Client: My target is a DUF2513 domain-containing protein from Nitrospira, possibly just one domain of it. The site spans its N-terminal stretch, a helical face and neighbouring strands, and the binder is an antibody Fv.

Target: MTMSIAIDRAHIQRVLTALRERGTRCPLESIEGLCSDLTTDQIFLAVDYLTRKGQVCLTLDTDRNYWVQA

Starting Fv: VH: QVQLQQSGPRLVRPSQTLSLTCAISGDSITAMRSEWSWIRQSPSRGLEWLGRTYKILFWVNDYAVSVKSRITVNPDTSRNQFTLQLNSVTPEDTALYYCARQYNEYGKRRLAFDYWGQGTLVTVSS VL: QSALTQPASVSGSPGQSITISCTGTSSDVGDYDPFSWYQQHPDKAPKVLLYEDSKRASGVSSRFSGSKSGNTASLTISGLQAEDQADYHCSSDIFGKGVVFGGGTKLTVL

Predicted starting complex, target first:
């Protein structure tokens, strides 16, 4: 399924800031705890944008888990 | 080495749908760091980005406002290619059409269009 | 009308330096990604010269350099050669709007 994404600059900055303060890679799903007032969709849209712009590193391990680091 | 090979008809009648295909070799259409675009060029408007498709966590399409109501870009993962469909064409859609890749590495803000297809001149005429 | 403004043409003599400007609109201040530049010879696809405002793509001569100040990107070509005669395009991505190209600049080497 293909989605057209409306992205929010404030959500992007919120997620980027949280990842930078962390300083190490973390599981993608753990971002919900770091940004508890954002929905899963808002977090995924922000991570998508940041990955596309080269501001975070998104990787997939051999167990199919996503990891993210700023 | 990444290569983009275009195909599709070169003459389209007004009100019909323009359809083009871009076959990818040397990279995967699902590559997380790659984005797949259609760009056209005409003497009156120069280079004009039409839209893109890419997959990071899920499939995303971005379309230029000027064509958003008429355009569809579809990935085909089984054939490692993507298509352009532009509906309800007029002679103003006559242009040289390119597919192109944008590639983004971690630590870079945005890479440019580093690989382009060979171009397909599409004429919209009755 | 392009959202990125370039001069329609520039000219120079072999050995000289020229600069091509590319200016975004003030209404989109802060929304532009770093700029990229493309060289296009007749009947050829564009070829990337610069990305991230000033970084040269692989195989591009050090005669090509770039800079950015505010919303204006600049491409400088030093030591002009006959083969530099081509069209030059700038490009950026505008947040929420997608990719834009400048109108293009025809460089003539006299």
């Amino acid at each position: 399924m293909t989605m057209s994404i409306a992205i929010d600059r404030a959500h992007i900055q919120r997620v980027l800031t949280a990842l930078r303060e962390r300083g190490t890679r973390c599981p993608l799903e753990s971002i919900e705890g770091l940004c508890s007032d954002l929905t899963t969709d808002q977090i995924f849209l922000a991570v998508d944008y940041l990955t596309r712009k080269g501001q975070v590193c998104l990787t997939l391990d051999t167990d199919r888990n996503y990891w993210v680091q700023a | 080495q990444v290569q983009l090979q275009q195909s599709g008809p070169r003459l389209v009648r007004p009100s019909q749908t323009l359809s083009l295909t871009c076959a990818i070799s040397g990279d995967s259409i699902t590559a997380m760091r790659s984005e797949w675009s259609w760009i056209r060029q005409s003497p009156s408007r120069g280079l004009e980005w039409l839209g893109r498709t890419y997959k990071i966590l899920f499939w995303v399409n971005d379309y230029a406002v000027s064509v958003k109501s008429r355009i569809t870009v579809n990935p085909d993962t089984s054939r490692n290619q993507f298509t352009l469909q532009l509906n309800s064409v007029t002679p103003e859609d006559t242009a040289l059409y390119y597919c192109a890749r944008q590639y983004n590495e971690y630590g870079k803000r945005r890479l440019a269009f580093d690989y382009w297809g060979q171009g397909t001149l599409v004429t919209v005429s009755s | 009308q392009s959202a990125l403004t370039q001069p329609a043409s520039v000219s120079g003599s072999p050995g000289q330096s020229i600069t091509i400007s590319c200016t975004g609109t003030s209404s989109d201040v802060g929304d532009y990604d770093p700029f990229s530049w493309y060289q296009q010879h007749p009947d050829k696809a564009p070829k990337v010269l610069l990305y991230e405002d000033s970084k040269r793509a692989s195989g591009v001569s050090s005669r090509f350099s770039g800079s950015k100040s505010g919303n204006t990107a600049s491409l400088t070509i030093s030591g002009l050669q006959a083969e530099d005669q081509a069209d030059y395009h700038c490009s950026s991505d505008i947040f929420g709007k997608g990719v834009v190209f400048g109108g293009g600049t025809k460089l003539t080497v006299l």

Consultant: All structures and outcomes we discuss are computed predictions, with no measurement behind them. H: and L: mark the binder's heavy and light chains, and unprefixed residues are the target's. Numbering runs sequentially along each chain. Each design is compared with the parent, meaning the best design so far.

Client: If the starting Fv acquires H:R110Y + L:G96N, which way does binding move?

Consultant: Upward, the prediction says, so this becomes the parent. L:G96 in CDR-L3 has no lasting contact, whereas asparagine rests against A6 and hydrogen-bonds to the backbone of I7. An amide suits such exposed backbone. Neither residue at H:110 holds a steady contact, although removing a positive charge may help near a basic site. Either substitution could be responsible.

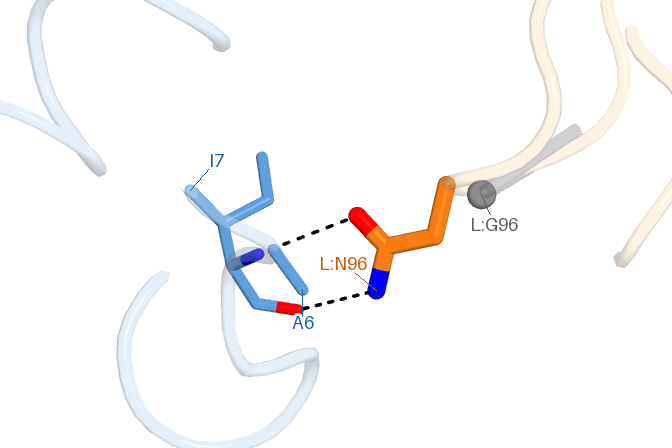
L:G96N beside A6 and I7, with the old side chain gray, the new one orange and target residues blue. Each close-up shows one of several predicted models, with close polar atoms joined by dashes; a bond that most other predictions lack is treated as absent in the text.

Client: What consequence does L:G30P + L:F95P have?

Consultant: Predicted binding becomes much weaker. In the parent, the L:G30 backbone hydrogen-bonds to R9, and L:F95 sits against I7, R9, I12 and Y49. The variant cannot be placed reliably. Proline restricts the backbone and lacks an amide hydrogen, so it may distort either light-chain loop.

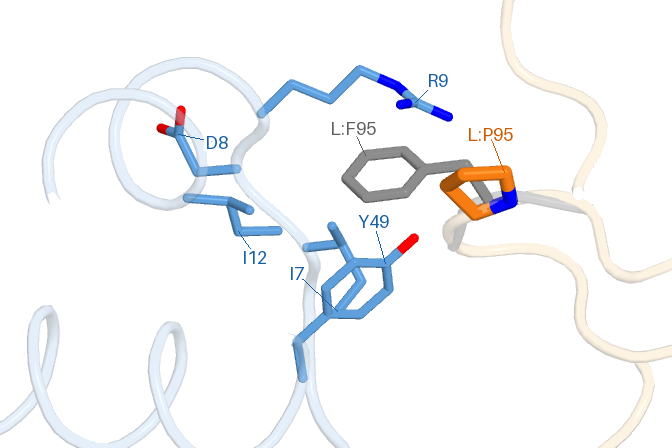
L:F95P with target residues I7, D8, R9, I12 and Y49.

Client: Following H:N104E + L:N96M, how does the binder compare with the parent?

Consultant: It is predicted to bind far worse, with no trustworthy arrangement on the target. Both asparagines hydrogen-bond to target backbone, H:N104 at T51 and R52, and L:N96 at I7. Neither glutamate nor methionine has the amide's donor group, which may explain the loss.

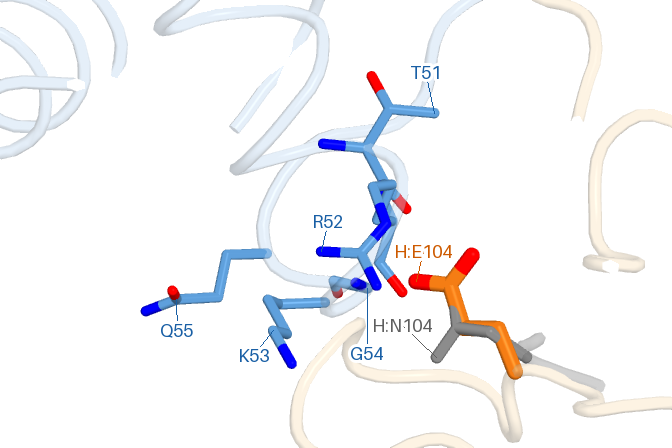
H:N104E overlaid on the parent's pose, near T51, R52 and K53.

Client: True or false: H:L57W + H:Y106N + L:F95M would favor binding.

Consultant: False; it is expected to disfavor binding. Tryptophan at H:57 meets the same residues as leucine: L28, F44, V47, L58 and Y66. Asparagine at H:106, however, gives up tyrosine's packing along Q55, V56 and C57 and its hydrogen bond to the A70 backbone. L:M95 keeps I7 and R9 but loses I12 and Y49. The lost packing plausibly outweighs the contacts gained elsewhere.

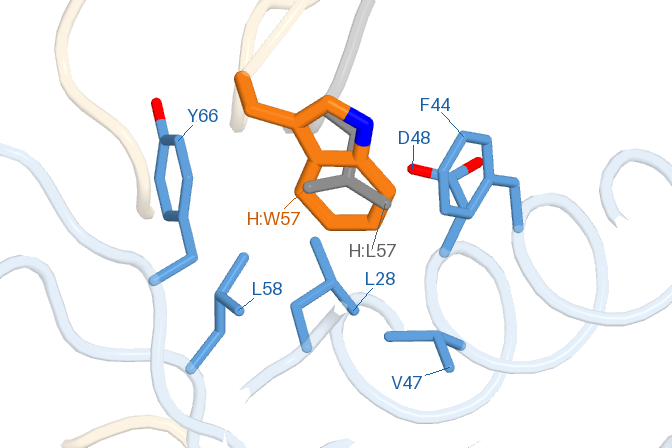
H:L57W among L28, F44, V47, L58 and Y66.

Client: Should I prioritize H:Y54R + H:V60G?

Consultant: No, predicted binding falls. H:Y54 in CDR-H2 hydrogen-bonds to D48 and lies against the target's R52. Arginine forms a salt bridge with D48 but also brings positive charge beside R52, which may cancel the benefit. Glycine removes the light touch of H:V60 on T2, M3 and D48 and could loosen the loop.

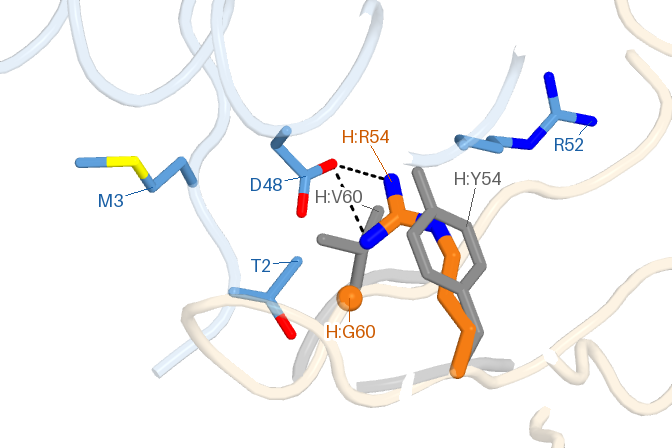
H:Y54R + H:V60G with T2, M3, D48 and R52.

Client: Tighter or looser after H:Y54R + H:N61Y + L:N96F?

Consultant: Much looser in the prediction, and no dependable pose emerges. Besides replacing H:Y54, this puts bulky rings where H:N61 meets T2 and where L:N96 bonds to the I7 backbone. Repulsion, crowding and a lost hydrogen bond are all possible causes.

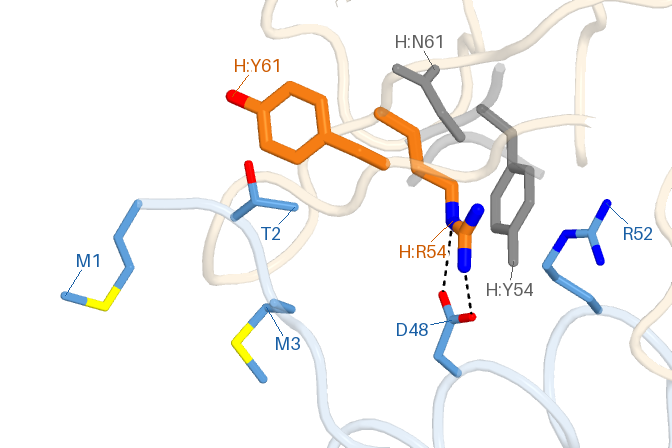
H:Y54R + H:N61Y with M1, T2, M3, D48 and R52.

Client: Suppose the parent acquires H:Y54S + H:W59Y + L:F95Y. Where does binding go?

Consultant: Sharply downward, by the prediction. The new contacts are too uncertain to read. Serine is probably too short to span D48 and R52 as H:Y54 does, and L:Y95 adds a hydroxyl to the largely nonpolar patch around I7 and I12. H:W59 only grazes the target's N-terminus in the parent.

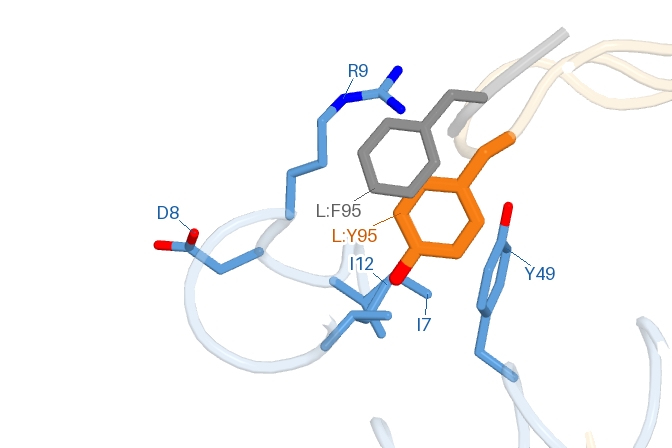
L:F95Y overlaid on the parent's pose, beside I7, R9, I12 and Y49.

Client: What does H:N61M + H:N104E do to binding?

Consultant: Modelled binding becomes weaker, and the binder shifts position. H:61 trades T2 for packing on S4 and A6 and backbone hydrogen bonds with I5 and I7. Meanwhile H:104 loses its bonds to the T51 and R52 backbone, H:Y54 its bond to D48, and H:M32 its contact with L58. The new N-terminal contacts apparently fail to compensate.

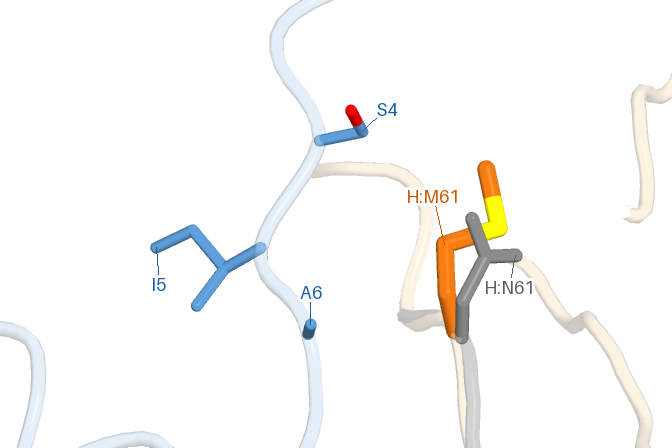
H:N61M near S4, I5 and A6, with the parent overlaid on the new pose.

Client: How does H:A112P + L:F95L compare with the parent?

Consultant: It is predicted to bind better, and both substitutions carry forward. Leucine keeps I7, R9 and Y49, though it drops I12. Elsewhere, new packing appears between H:Y54 and D48, H:Y106 and A70, and L:N96 and I7. H:112 has no stable target contact before or after; proline might steady CDR-H3, but its share cannot be separated from leucine's.

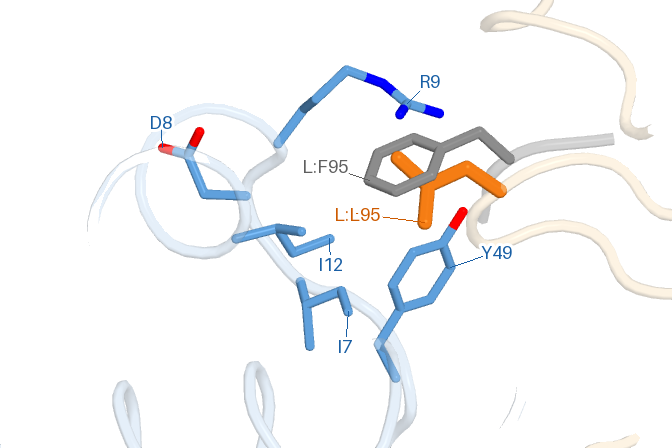
L:F95L beside I7, R9, I12 and Y49.

Client: True or false: H:M32F + H:I56Y + H:W59N would favor binding.

Consultant: False; computed binding declines. H:F32 adds Y66 to methionine's L58 and T59 contacts, and H:Y56 adds D48 packing and a backbone hydrogen bond with Y66 to isoleucine's T51 and R52. But H:Y54 loses its hold on D48, and H:59 no longer brushes the N-terminus. The larger rings may displace a useful neighbour.

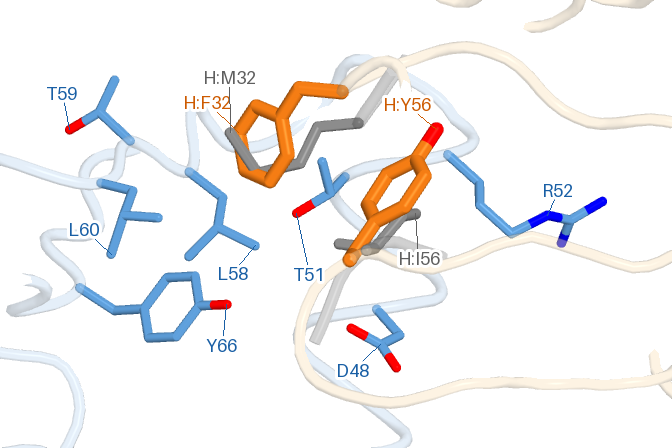
H:I56Y + H:M32F with D48, T51, R52, L58, T59 and Y66.

Client: Does L:P34G + L:L95F + L:K97V deserve priority?

Consultant: No, predicted binding falls steeply. Phenylalanine regains I12, while L:34 and L:97 make no sustained target contact in either form. H:Y54 and H:F58 lose some packing, but the contacts do not explain so large a drop. Swapping proline for glycine might make CDR-L1 too flexible.

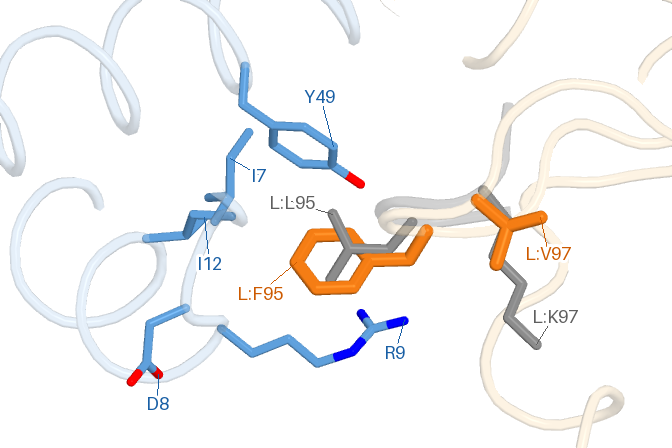
L:L95F + L:K97V with I7, R9, I12 and Y49.

Client: Tighter or looser with H:L57E + L:D33Y?

Consultant: Far looser, as modelled, and the binder finds no convincing placement. Glutamate would put a charge into the hydrophobic patch that H:L57 occupies, around L28, F44 and V47. Tyrosine also cannot reproduce the salt bridge from L:D33 to K53. Either mismatch could be costly.

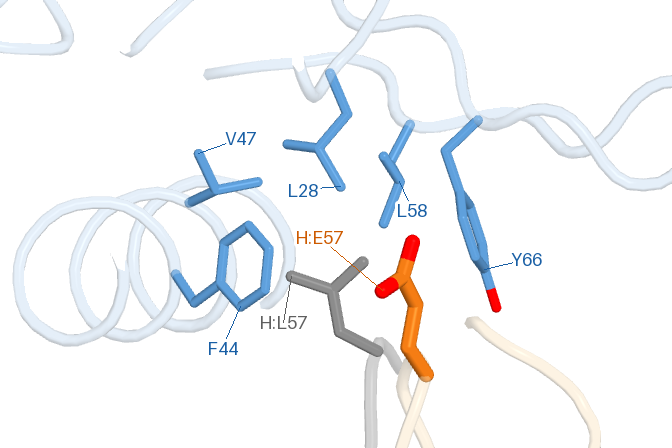
H:L57E overlaid on the parent's pose, among L28, F44, V47, L58 and Y66.

Client: Which direction would binding take with H:K108R + H:Y110R?

Consultant: A large move downward is predicted. H:108 just skims K53 and G54 with either side chain. H:Y110 lightly touches K53, whereas arginine packs against it and hydrogen-bonds to the R52 backbone. That places its charge close to both basic residues, so repulsion probably outweighs the added contacts. H:L57 also loses V47.

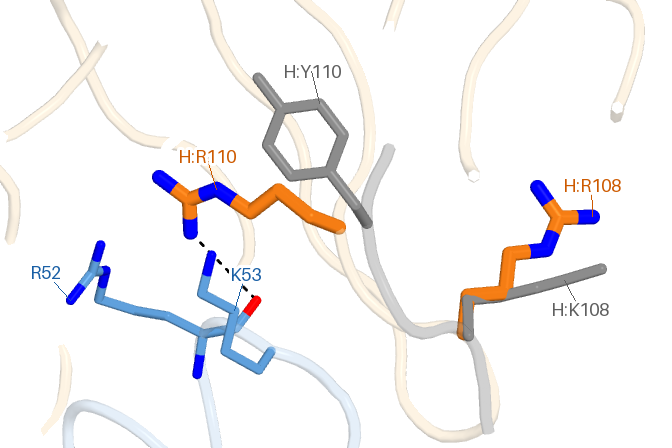
H:Y110R + H:K108R beside the target's R52 and K53.

Client: What is the consequence of H:M32V + H:L57I?

Consultant: Binding is expected to become much weaker. Methionine lies against L58 and T59, while valine scarcely reaches L58. Isoleucine keeps L28 and F44 but loses V47, L58 and Y66. Both replacements branch close to the backbone, suggesting that reach and shape matter here as well as hydrophobicity.

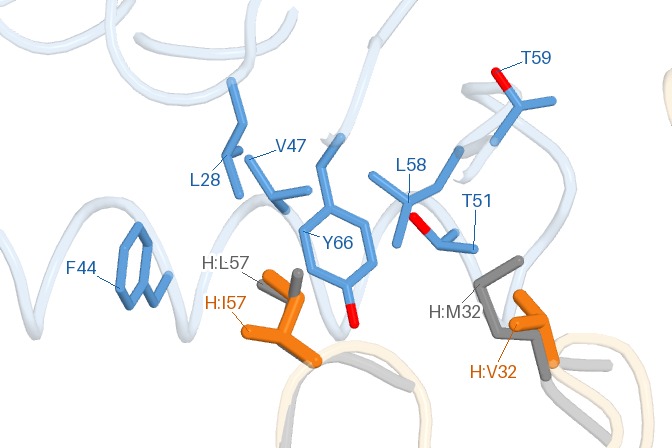
H:L57I + H:M32V with L28, F44, V47, L58, T59 and Y66.

Client: After H:R33K + H:G107D, how does the binder compare?

Consultant: It binds worse than the parent in the prediction. H:33 loses its faint contact with C57, and H:107 loses its backbone-to-backbone hydrogen bond with G54. Glycine may permit a CDR-H3 conformation that aspartate adopts less readily.

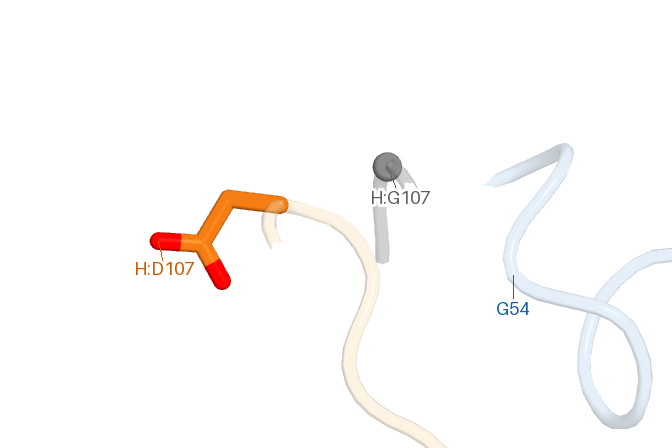
H:G107D beside G54.

Client: True or false: H:A31S + L:Y32D + L:I94V would favor binding.

Consultant: True, according to the prediction, and this becomes the parent. L:Y32 has no persistent contact, but aspartate packs against R9 and forms a salt bridge with it. Its neighbour L:D33 also gains a bridge to R9 while losing its packing on K53. H:31 and L:94 remain without steady contacts, so charge pairing is the likeliest explanation, though no design isolates it.

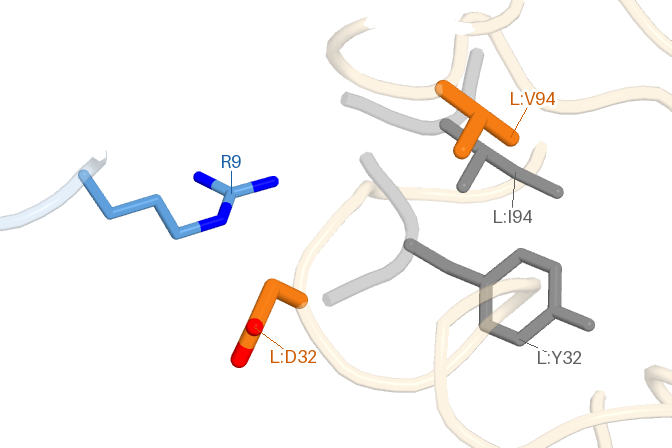
L:Y32D + L:I94V with the target's R9.

Client: Which design is best overall?

Consultant: That last one, carrying H:A31S + H:R110Y + H:A112P + L:Y32D + L:I94V + L:F95L + L:G96N. It is predicted to bind far better than the starting Fv, and its interface is confidently modelled.

Final Fv: VH: QVQLQQSGPRLVRPSQTLSLTCAISGDSITSMRSEWSWIRQSPSRGLEWLGRTYKILFWVNDYAVSVKSRITVNPDTSRNQFTLQLNSVTPEDTALYYCARQYNEYGKRYLPFDYWGQGTLVTVSS VL: QSALTQPASVSGSPGQSITISCTGTSSDVGDDDPFSWYQQHPDKAPKVLLYEDSKRASGVSSRFSGSKSGNTASLTISGLQAEDQADYHCSSDVLNKGVVFGGGTKLTVL

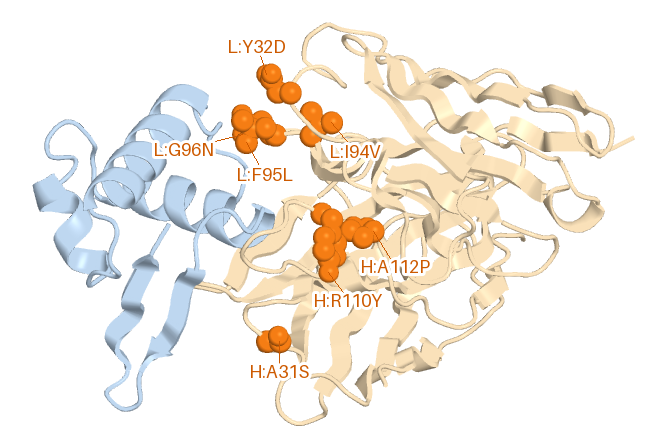
The whole final complex, with the target pale blue, the binder pale orange and side chains that differ from the start as orange spheres.

Client: So what does this target want from a binder?

Consultant: The predictions favor acidic side chains facing its basic ones: L:D32 and L:D33 at R9, and H:E35 and L:D93 at R52. They favor well-fitted hydrophobic residues, with leucine at H:57 against L28, F44, V47, L58 and Y66, methionine at H:32 reaching L58, and leucine at L:95 against I7, R9, I12 and Y49.

They also favor tyrosines that both pack and hydrogen-bond, H:Y54 at D48 and R52 and H:Y106 along Q55 to C57 and A70. Small residues complete the fit: L:N96 and H:G107 bond to target backbone, and H:N104 sits against R52.

The predictions argue against extra positive charge near R52 and K53, charge or early branching at H:57, prolines at L:30 and L:95, glycine at L:34, and bulk that gains contacts at a neighbour's expense. Since every design combines substitutions, each preference for a single position remains an inference.